# Side-chain chemistry at a minibinder interface

The target is a putative pre-16S rRNA nuclease from an unclassified Candidatus Omnitrophota bacterium.

Target sequence: MTYLGLDFGEKRIGVANSDELALMAHPLPFLEHRSDDQVMGAICRLVEEHGAEKIVVGLPRTMRGEIGLQAKVVLAFVDRLKEKTRCEVVTWDERLTSAEAEKTLLAQDVSRAKRKVRRDALAAQITLQSYLDFMSREKDVKDA

Starting minibinder: SKERDIFLLIKFLFKFEKALKKVLRQEMVENGETIEEYKFKFSYYMAEYLKEFREKLKMIIRR

Predicted structure:
Amino acid sequence: MTYLGLDFGEKRIGVANSDELALMAHPLPFLEHRSDDQVMGAICRLVEEHGAEKIVVGLPRTMRGEIGLQAKVVLAFVDRLKEKTRCEVVTWDERLTSAEAEKTLLAQDVSRAKRKVRRDALAAQITLQSYLDFMSREKDVKDA
Amino acid sequence: SKERDIFLLIKFLFKFEKALKKVLRQEMVENGETIEEYKFKFSYYMAEYLKEFREKLKMIIRR
């Protein structure tokens, strides 16, 4: 089972894919987001190229778990994506992945502006990896 | 088998290294980043991936 991870942005879509064992996530080059049709076509081509059976889209929520304006934009994008692919599309909470990346970058004394940009470069991989790790741990608990 | 899964994990490590270089070079060009910034990000993300790699390797060996 192979997964794609997406990190929605108005100018760019971050992309990642999993291995066939669904253990590790790998980043892919971002997609330019020029139009809805263009980016949906690009995503569908990636699904076919990698044989993906599920798409995991990062969903930004507030620290209280509320859906803000940015999350609503992402959910609308997800709804349109579901219409363009037969692949299962799910969302995944970005709060935990963002905190982990920022914590490590602060330890390396990188400027706050550059940390935000660099986090975005790998955001899809981080989100997908978090999802894979959660699914793996959930399986281990149930099979125990 | 354990041996097959370990072999696949090693292949994923090399695949990740290649993919990370490609993505970080793209970001360096797009954002005008320095070679020093690229090297820092590469080292950081490789270290994080190796932590995940070791955890997955331990999981397979325990089976």

All structures and changes in binding described here are computed predictions, and none has been confirmed by measurement.

## Contacts along both binder helices

Consider p.Val23Thr/p.Glu52Asn/p.Phe53Arg, made on the starting design, our first template. Binder Val23, in helix 1, packs against target Pro27, Leu28 and Pro29. In helix 2, Glu52 lies against target Met24 and Gln129, and Phe53 grazes Met24. Predicted affinity is sharply lowered, and the template stays. The mutant has no reliable pose, so its contacts are unknown. Making two nonpolar side chains polar may be costly here.

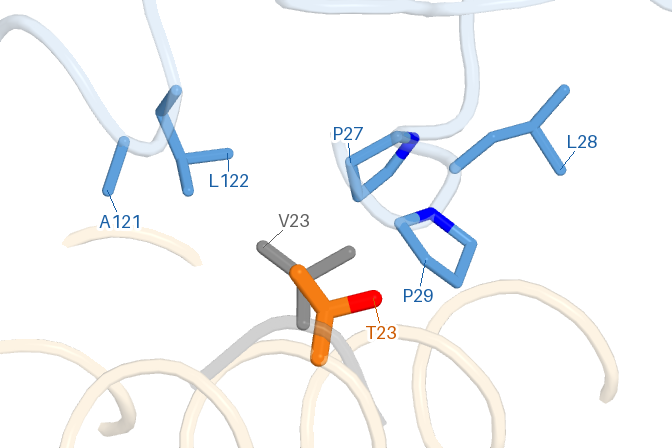
Binder p.Val23Thr overlaid on the template's pose near target Pro27, Leu28 and Pro29, with the old side chain gray, the new one orange and target residues blue. These views use one predicted model apiece and draw its polar contacts as dashes; the description keeps to bonds found in a majority of the models.

Next comes p.Phe16Tyr/p.Glu30Ala/p.Tyr49Arg. Binder Phe16 rests on target His26, Pro27 and Gln125, Glu30 forms a salt bridge with target Arg12, and Tyr49 hydrogen-bonds to target His26. Carrying these substitutions, the binder is about unchanged in predicted binding, so the template remains. Tyr16 keeps the same partners and Ala30 loses the bridge, while Arg49 hydrogen-bonds to target Gln129 and the Ala25 backbone. Either the lost bonds matter little or the new ones compensate.

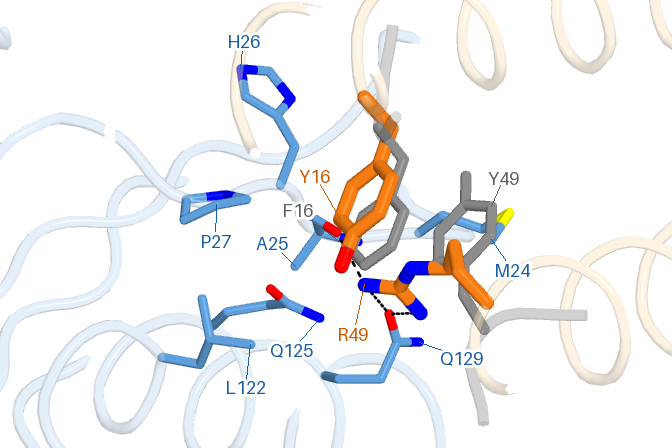
Binder p.Phe16Tyr/p.Tyr49Arg near target Ala25, His26, Pro27 and Gln129.

The mutant p.Glu52Asn/p.Lys56Ile alters two binder residues near target Asp133. Glu52 brings a like charge close to it, whereas Lys56 forms a salt bridge with it and packs on target Leu23 and Met24. This binder is predicted to engage the target far less tightly than the template and is dropped. No dependable pose emerges. Isoleucine cannot pair with aspartate, a plausible cause, although Asn52 also appears in the first mutant.

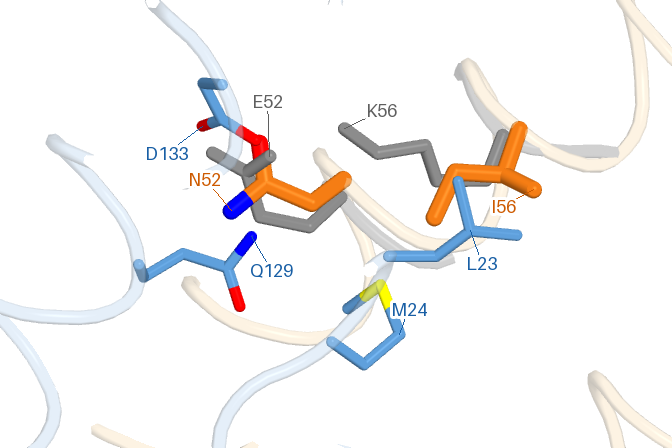
Binder p.Glu52Asn/p.Lys56Ile overlaid on the template's pose near target Met24, Gln129 and Asp133.

In p.Lys15Phe/p.Glu27Ser/p.Glu37Tyr, three charges leave the binder. Lys15 only brushes target His26, Glu27 brushes target Ala121, and Glu37 has no steady partner. The combination appears highly detrimental to predicted binding and is discarded. The model cannot place this mutant with confidence, and such marginal original contacts do not explain why.

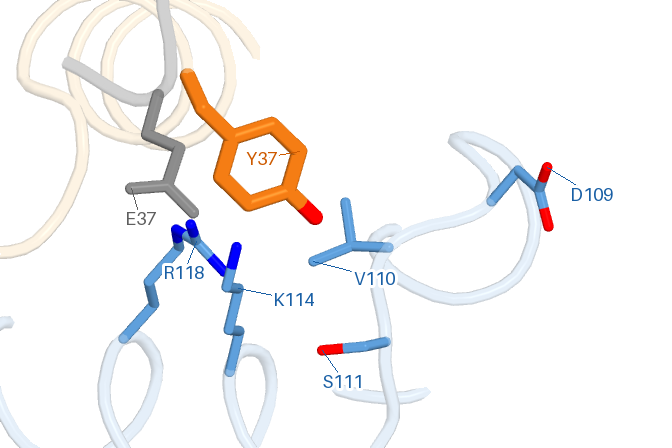
Binder p.Glu37Tyr overlaid on the template's pose, with target Asp109, Lys114 and Arg118.

Now take p.Leu20Met/p.Lys56Arg. Binder Leu20 packs on target Leu122, and Lys56 supplies the bridge to target Asp133. For this mutant, predicted association is on par with the template, which we keep. Met20 retains target Leu122 and also reaches Pro27, while Arg56 preserves both the packing and the bridge. Each substitution conserves its position's chemistry, which probably accounts for the tolerance.

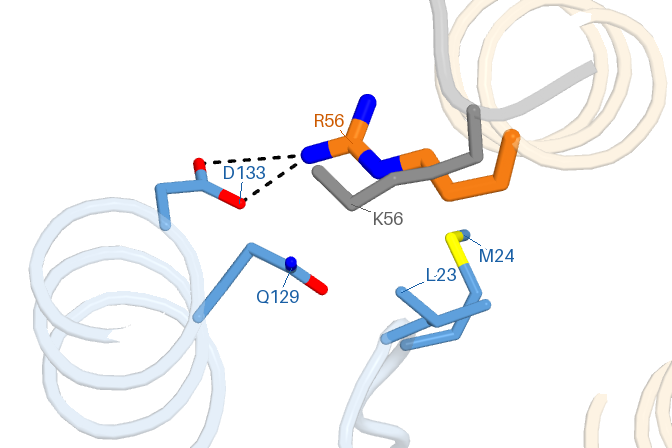
Binder p.Lys56Arg beside target Leu23, Met24 and Asp133.

The pair p.Glu27Asn/p.Lys56His revisits the binder's light touch on target Ala121 and its bridge to target Asp133. On this prediction, the substitutions would make binding much weaker, and the template stands. There is no trustworthy pose to inspect. Histidine is shorter than lysine and mostly uncharged at neutral pH, so it probably cannot sustain the bridge, though Asn27 may also contribute.

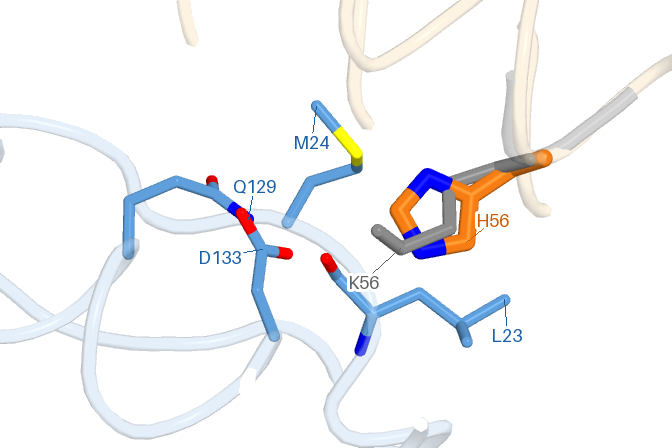
Binder p.Lys56His overlaid on the template's pose near target Leu23, Met24 and Asp133.

## The ends of helix 1 and the target's Asp19–Phe30 stretch

Consider p.Asp5Tyr/p.Lys15Glu/p.Glu30Tyr. Binder Asp5 and Lys15 skim target Leu21 and His26 respectively, and Glu30 contacts target Arg12 and Phe30. Relative to the template, computed affinity is greatly lowered, so the mutant is set aside. Its pose is unresolved. Losing the Arg12 bridge seems an insufficient explanation, since the Ala30 mutant tolerates that loss. Added bulk or the charge reversal at binder position 15 could be responsible.

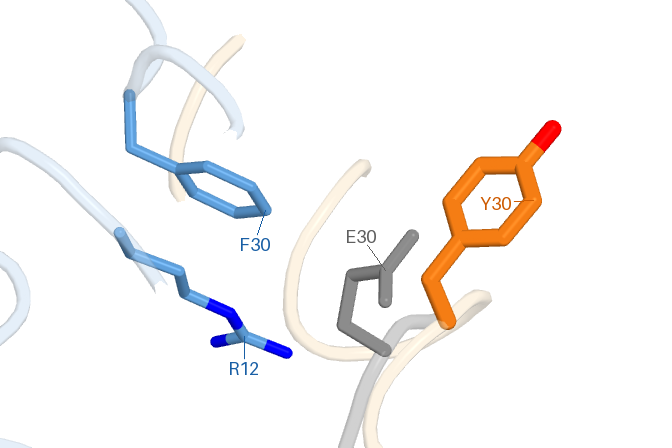
Binder p.Glu30Tyr overlaid on the template's pose beside target Arg12 and Phe30.

With p.Leu9Lys/p.Glu33Leu, we change binder Leu9, which lightly touches target Leu23 and Met24, and Glu33, a loop residue without a stable contact. Carrying both, the binder is severely impaired in predicted binding and is not retained. No convincing pose is found. One possibility is that Lys9 brings a charge against a nonpolar patch that offers nothing to balance it.

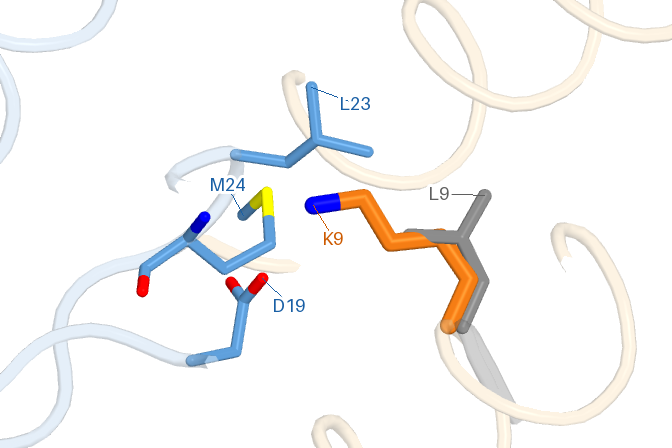
Binder p.Leu9Lys overlaid on the template's pose near target Asp19, Leu23 and Met24.

Next is p.Phe12Tyr/p.Gln26Ser. Binder Phe12 packs on target Asp19, Leu21 and His26, with a backbone hydrogen bond to His26. Binder Gln26 lies on target Pro29 and Phe30 and hydrogen-bonds to the Phe30 backbone. The mutant is predicted to engage the target about as tightly as the template, which stays. Tyr12 keeps only the packing on target Asp19 and His26, and Ser26 has no lasting contact. The lost interactions therefore seem dispensable in this setting.

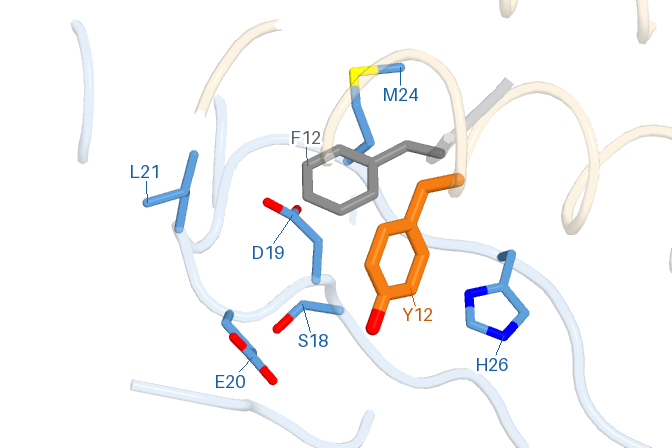
Binder p.Phe12Tyr near target Asp19, Leu21 and His26.

The mutant p.Leu8Glu/p.Phe16Tyr/p.Tyr45Phe changes the binder residues lying on target Leu21, on His26, Pro27 and Gln125, and on Leu122, in that order. The set appears inconsequential for predicted binding and is not adopted. Glu8 gives up its packing and sits near the like charge of target Glu20. Tyr16 loses target Gln125, while Phe45 keeps Leu122 and adds Arg118. Both aromatic positions seem to accept either ring, though small gains and losses may cancel.

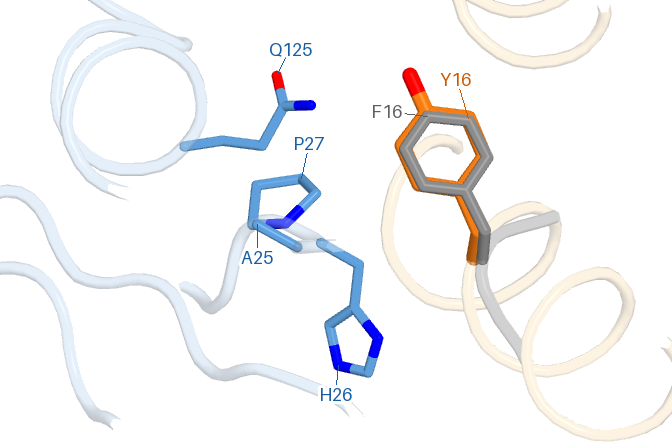
Binder p.Phe16Tyr beside target His26, Pro27 and Gln125.

## Helix 2 opposite target Met24 and Asp133

In p.Glu52Trp/p.Lys56Met/p.Met59Glu, binder Glu52 and Lys56 both start against target Met24 and near Asp133, while Met59 grazes target Ser136. Predicted association is strongly disfavored relative to the template, which is kept. The mutant yields no credible pose. Methionine has roughly lysine's reach without its charge, again suggesting that the bridge matters, but the bulky Trp52 and acidic Glu59 are also suspects.

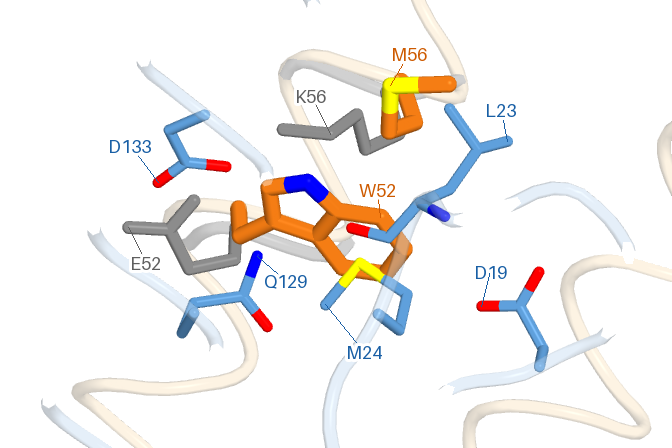
Binder p.Glu52Trp/p.Lys56Met overlaid on the template's pose near target Met24, Gln129 and Asp133.

Now take p.Tyr49Gln/p.Glu52Leu. Binder Tyr49 packs on target Met24 and hydrogen-bonds to His26, and Glu52 holds its negative charge near target Asp133. On this prediction, the pair would make binding stronger, and the mutant becomes the template. Gln49 stays on target Met24 and hydrogen-bonds to the Ala25 backbone. Leu52 keeps the packing on target Met24 and Gln129, while binder Lys56 is left in place. Relief of charge repulsion by a well-fitting nonpolar side chain is a plausible reason, although the two substitutions cannot be separated.

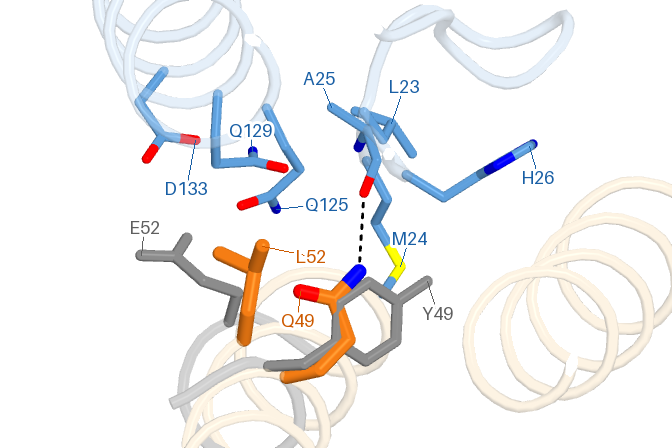
Binder p.Tyr49Gln/p.Glu52Leu near target Met24, Ala25, Gln129 and Asp133.

## Helix 1 around target Asp19, His26 and Pro27

Consider p.Leu8Met/p.Phe12Trp. Binder Leu8 rests on target Leu21, and Phe12 now spans target Ser18, Asp19, Met24, Ala25 and His26. Predicted affinity is lowered, so the Gln49/Leu52 template remains. Met8 keeps its partner, but Trp12 loses target Ser18. Binder Ala19 also leaves target His26, and binder Gln49 loses its hydrogen bond. The larger ring may disturb the fit around it.

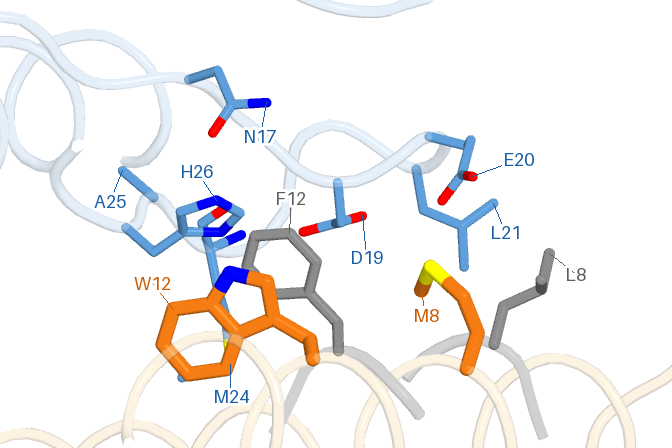
Binder p.Leu8Met/p.Phe12Trp near target Asp19, Leu21, Met24 and His26.

Next comes p.Phe12Ser/p.Ala19Ser/p.Ser43Asn. Binder Phe12 covers that same patch, Ala19 touches target His26, and Ser43 in helix 2 has no steady contact. Carrying these substitutions, the binder is greatly improved in predicted binding and becomes the new template. Ser12 hydrogen-bonds to target Asp19 and His26, and its backbone bond to His26 returns. Ser19 packs on target Pro27 and hydrogen-bonds to its backbone. Binder Lys11 gains a salt bridge with target Glu20, while Gln49 loses its bond and Asn43 remains out of contact.

The likely lesson is that small hydroxyl side chains can satisfy polar groups that a ring or methyl group merely covers. Neither serine is tested alone, however.

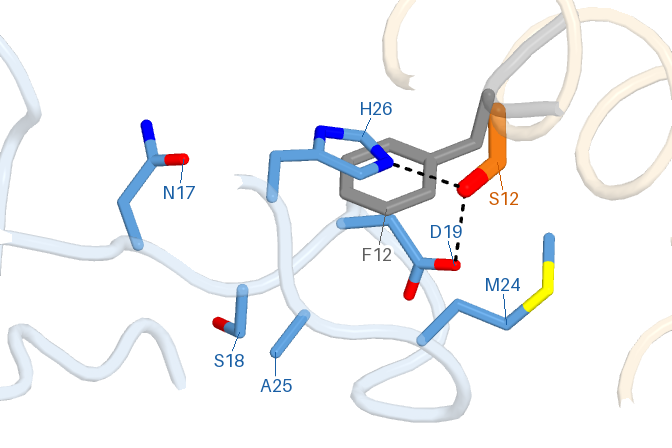
Binder p.Phe12Ser beside target Ser18, Asp19 and His26.

The mutant p.Val23Met/p.Glu27Leu/p.Leu52Pro changes the binder residues that pack on target Pro27 through Pro29, on Ala121, and on Met24 and Gln129, respectively. It is predicted to engage the target about as tightly as the template, which we retain. Met23 reaches target Pro27, Phe30, Ala121 and Leu122, Leu27 stays on Ala121, and Pro52 keeps only Gln129. Binder Gln49 gains hydrogen bonds to target Gln125 and Gln129, but the Lys11 bridge disappears. Proline usually strains a helix, so gains may be masking a cost.

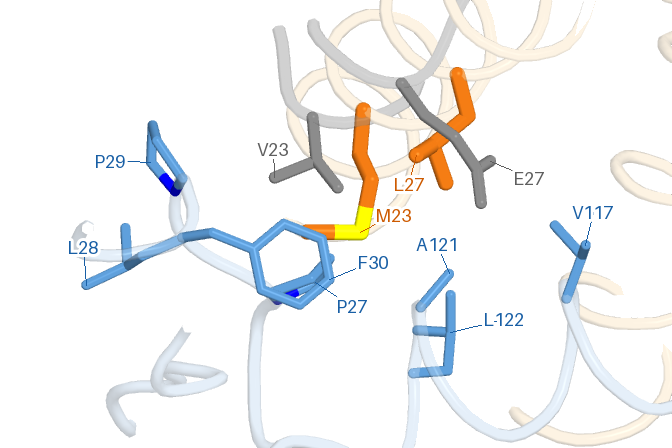
Binder p.Val23Met/p.Glu27Leu near target Pro27, Phe30, Ala121 and Leu122.

In p.Leu8Ala/p.Leu13Asp/p.Met59Tyr, binder Leu8 starts on target Leu21, Leu13 at the fringe of target Met24, and Met59 on target Leu23. The combination appears very harmful to predicted binding and is dropped. Ala8 and Asp13 keep their partners, while Tyr59 leaves target Leu23 to hydrogen-bond with Asp140. The binder's Lys11 bridge and Leu52's contact with target Met24 are lost. A new bond probably cannot repay thinner nonpolar cover and a charge beside Met24.

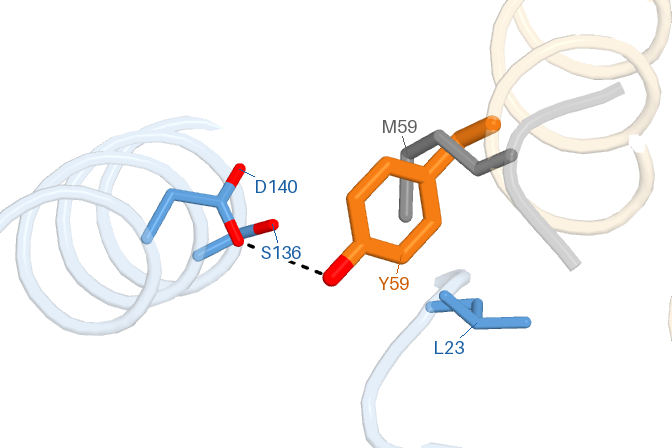
Binder p.Met59Tyr near target Leu23, Ser136 and Asp140.

Now take p.Leu8Met/p.Leu9Val/p.Ser19Val. Binder Leu8 and Leu9 share target Leu21, Leu9 also covers target Leu23 and Met24, and Ser19 bonds to the target's Pro27 backbone. Predicted association is heavily disfavored relative to the template, which stays. Met8 spreads onto target Asp19 and Leu23, Val9 loses Leu21, and Val19 touches Pro27 without a hydrogen bond. Binder Ser12 loses its bond to target Asp19, and the Lys11 bridge breaks. Extra packing seems a poor trade for these polar links.

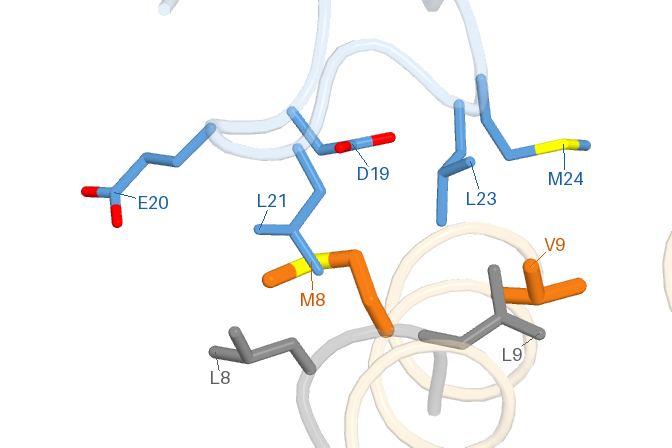
Binder p.Leu8Met/p.Leu9Val near target Asp19, Leu21, Leu23 and Met24.

The pair p.Ser12Phe/p.Gln26Arg replaces the binder serine bonded to target Asp19 and His26 and the glutamine bonded to the target's Phe30 backbone. On this prediction, it would make binding far weaker, and the template is kept. Phe12 packs on target Ser18, Asp19 and His26 without hydrogen bonds, and the Lys11 bridge is lost. Arg26 trades its backbone bond for a salt bridge with target Glu32. Since an earlier mutant tolerates losing Gln26, removing Ser12 is the likelier cause.

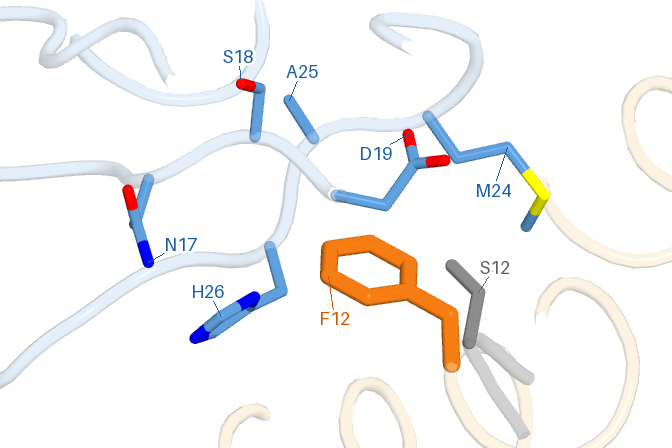
Binder p.Ser12Phe beside target Ser18, Asp19 and His26.

## The rim at target Leu21, Ala121 and Arg12

Consider p.Asp5Asn/p.Glu27Ala/p.Glu30Arg. Binder Asp5 touches target Leu21, Glu27 touches target Ala121, and Glu30 pairs with target Arg12. Predicted affinity is neither raised nor lowered appreciably, and the template holds. Asn5 keeps its contact, while Ala27 only grazes its partner. Arg30 approaches the like charge of target Arg12 but forms a salt bridge with target Glu32. With both charges nearby, this edge apparently accommodates either sign.

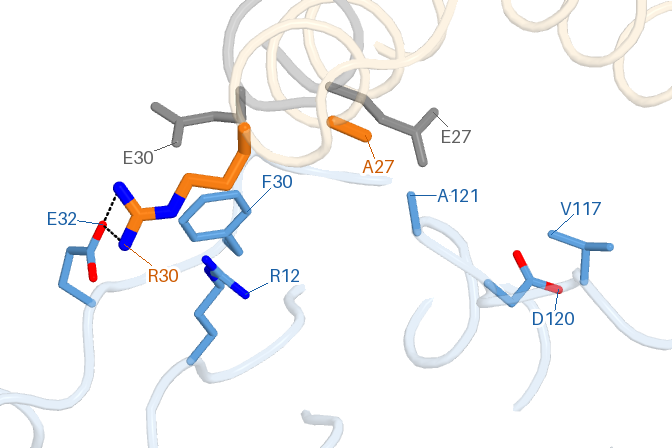
Binder p.Glu27Ala/p.Glu30Arg near target Arg12, Phe30, Glu32 and Ala121.

## What the target asks of a binder

The best design carries p.Phe12Ser/p.Ala19Ser/p.Ser43Asn/p.Tyr49Gln/p.Glu52Leu. It has a confidently modelled interface and is predicted to bind far better than the starting design.

Final minibinder: SKERDIFLLIKSLFKFEKSLKKVLRQEMVENGETIEEYKFKFNYYMAEQLKLFREKLKMIIRR

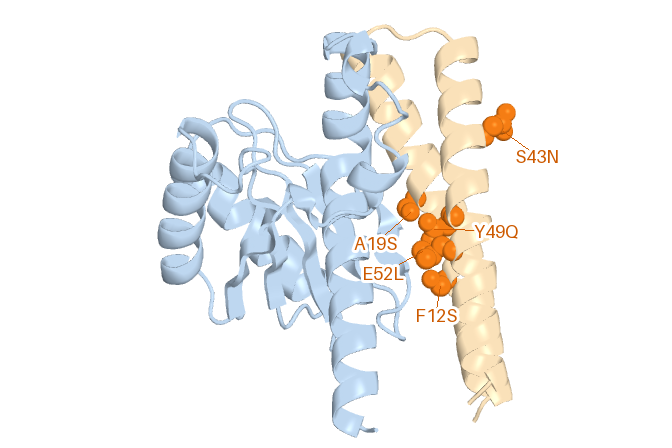
The final complex, with the target pale blue, the binder pale orange and side chains that differ from the start shown as orange spheres.

The predictions favor small hydrogen-bonding side chains at binder positions 12 and 19, where serines meet target Asp19, His26 and the Pro27 backbone. Nonpolar packing surrounds them: binder Leu8 and Leu9 on the target's Leu21, Leu23 and Met24 patch, an aromatic ring at 16 on target His26 and Pro27, and valine or methionine at 23 beside target Pro27. Binder positions 20 and 45 cover target Leu122, with an aliphatic and an aromatic side chain respectively.

On helix 2, the predictions favor lysine or arginine at binder position 56 opposite target Asp133, and leucine at 52 together with glutamine at 49. Binder positions 26 and 30 are more forgiving.

Because every mutant combines substitutions, the cautions are inferences. The predictions argue against large rings at binder position 12, removing the hydroxyl at 19 or the positive charge at 56, and placing charges at 9 or 13, beside target Met24.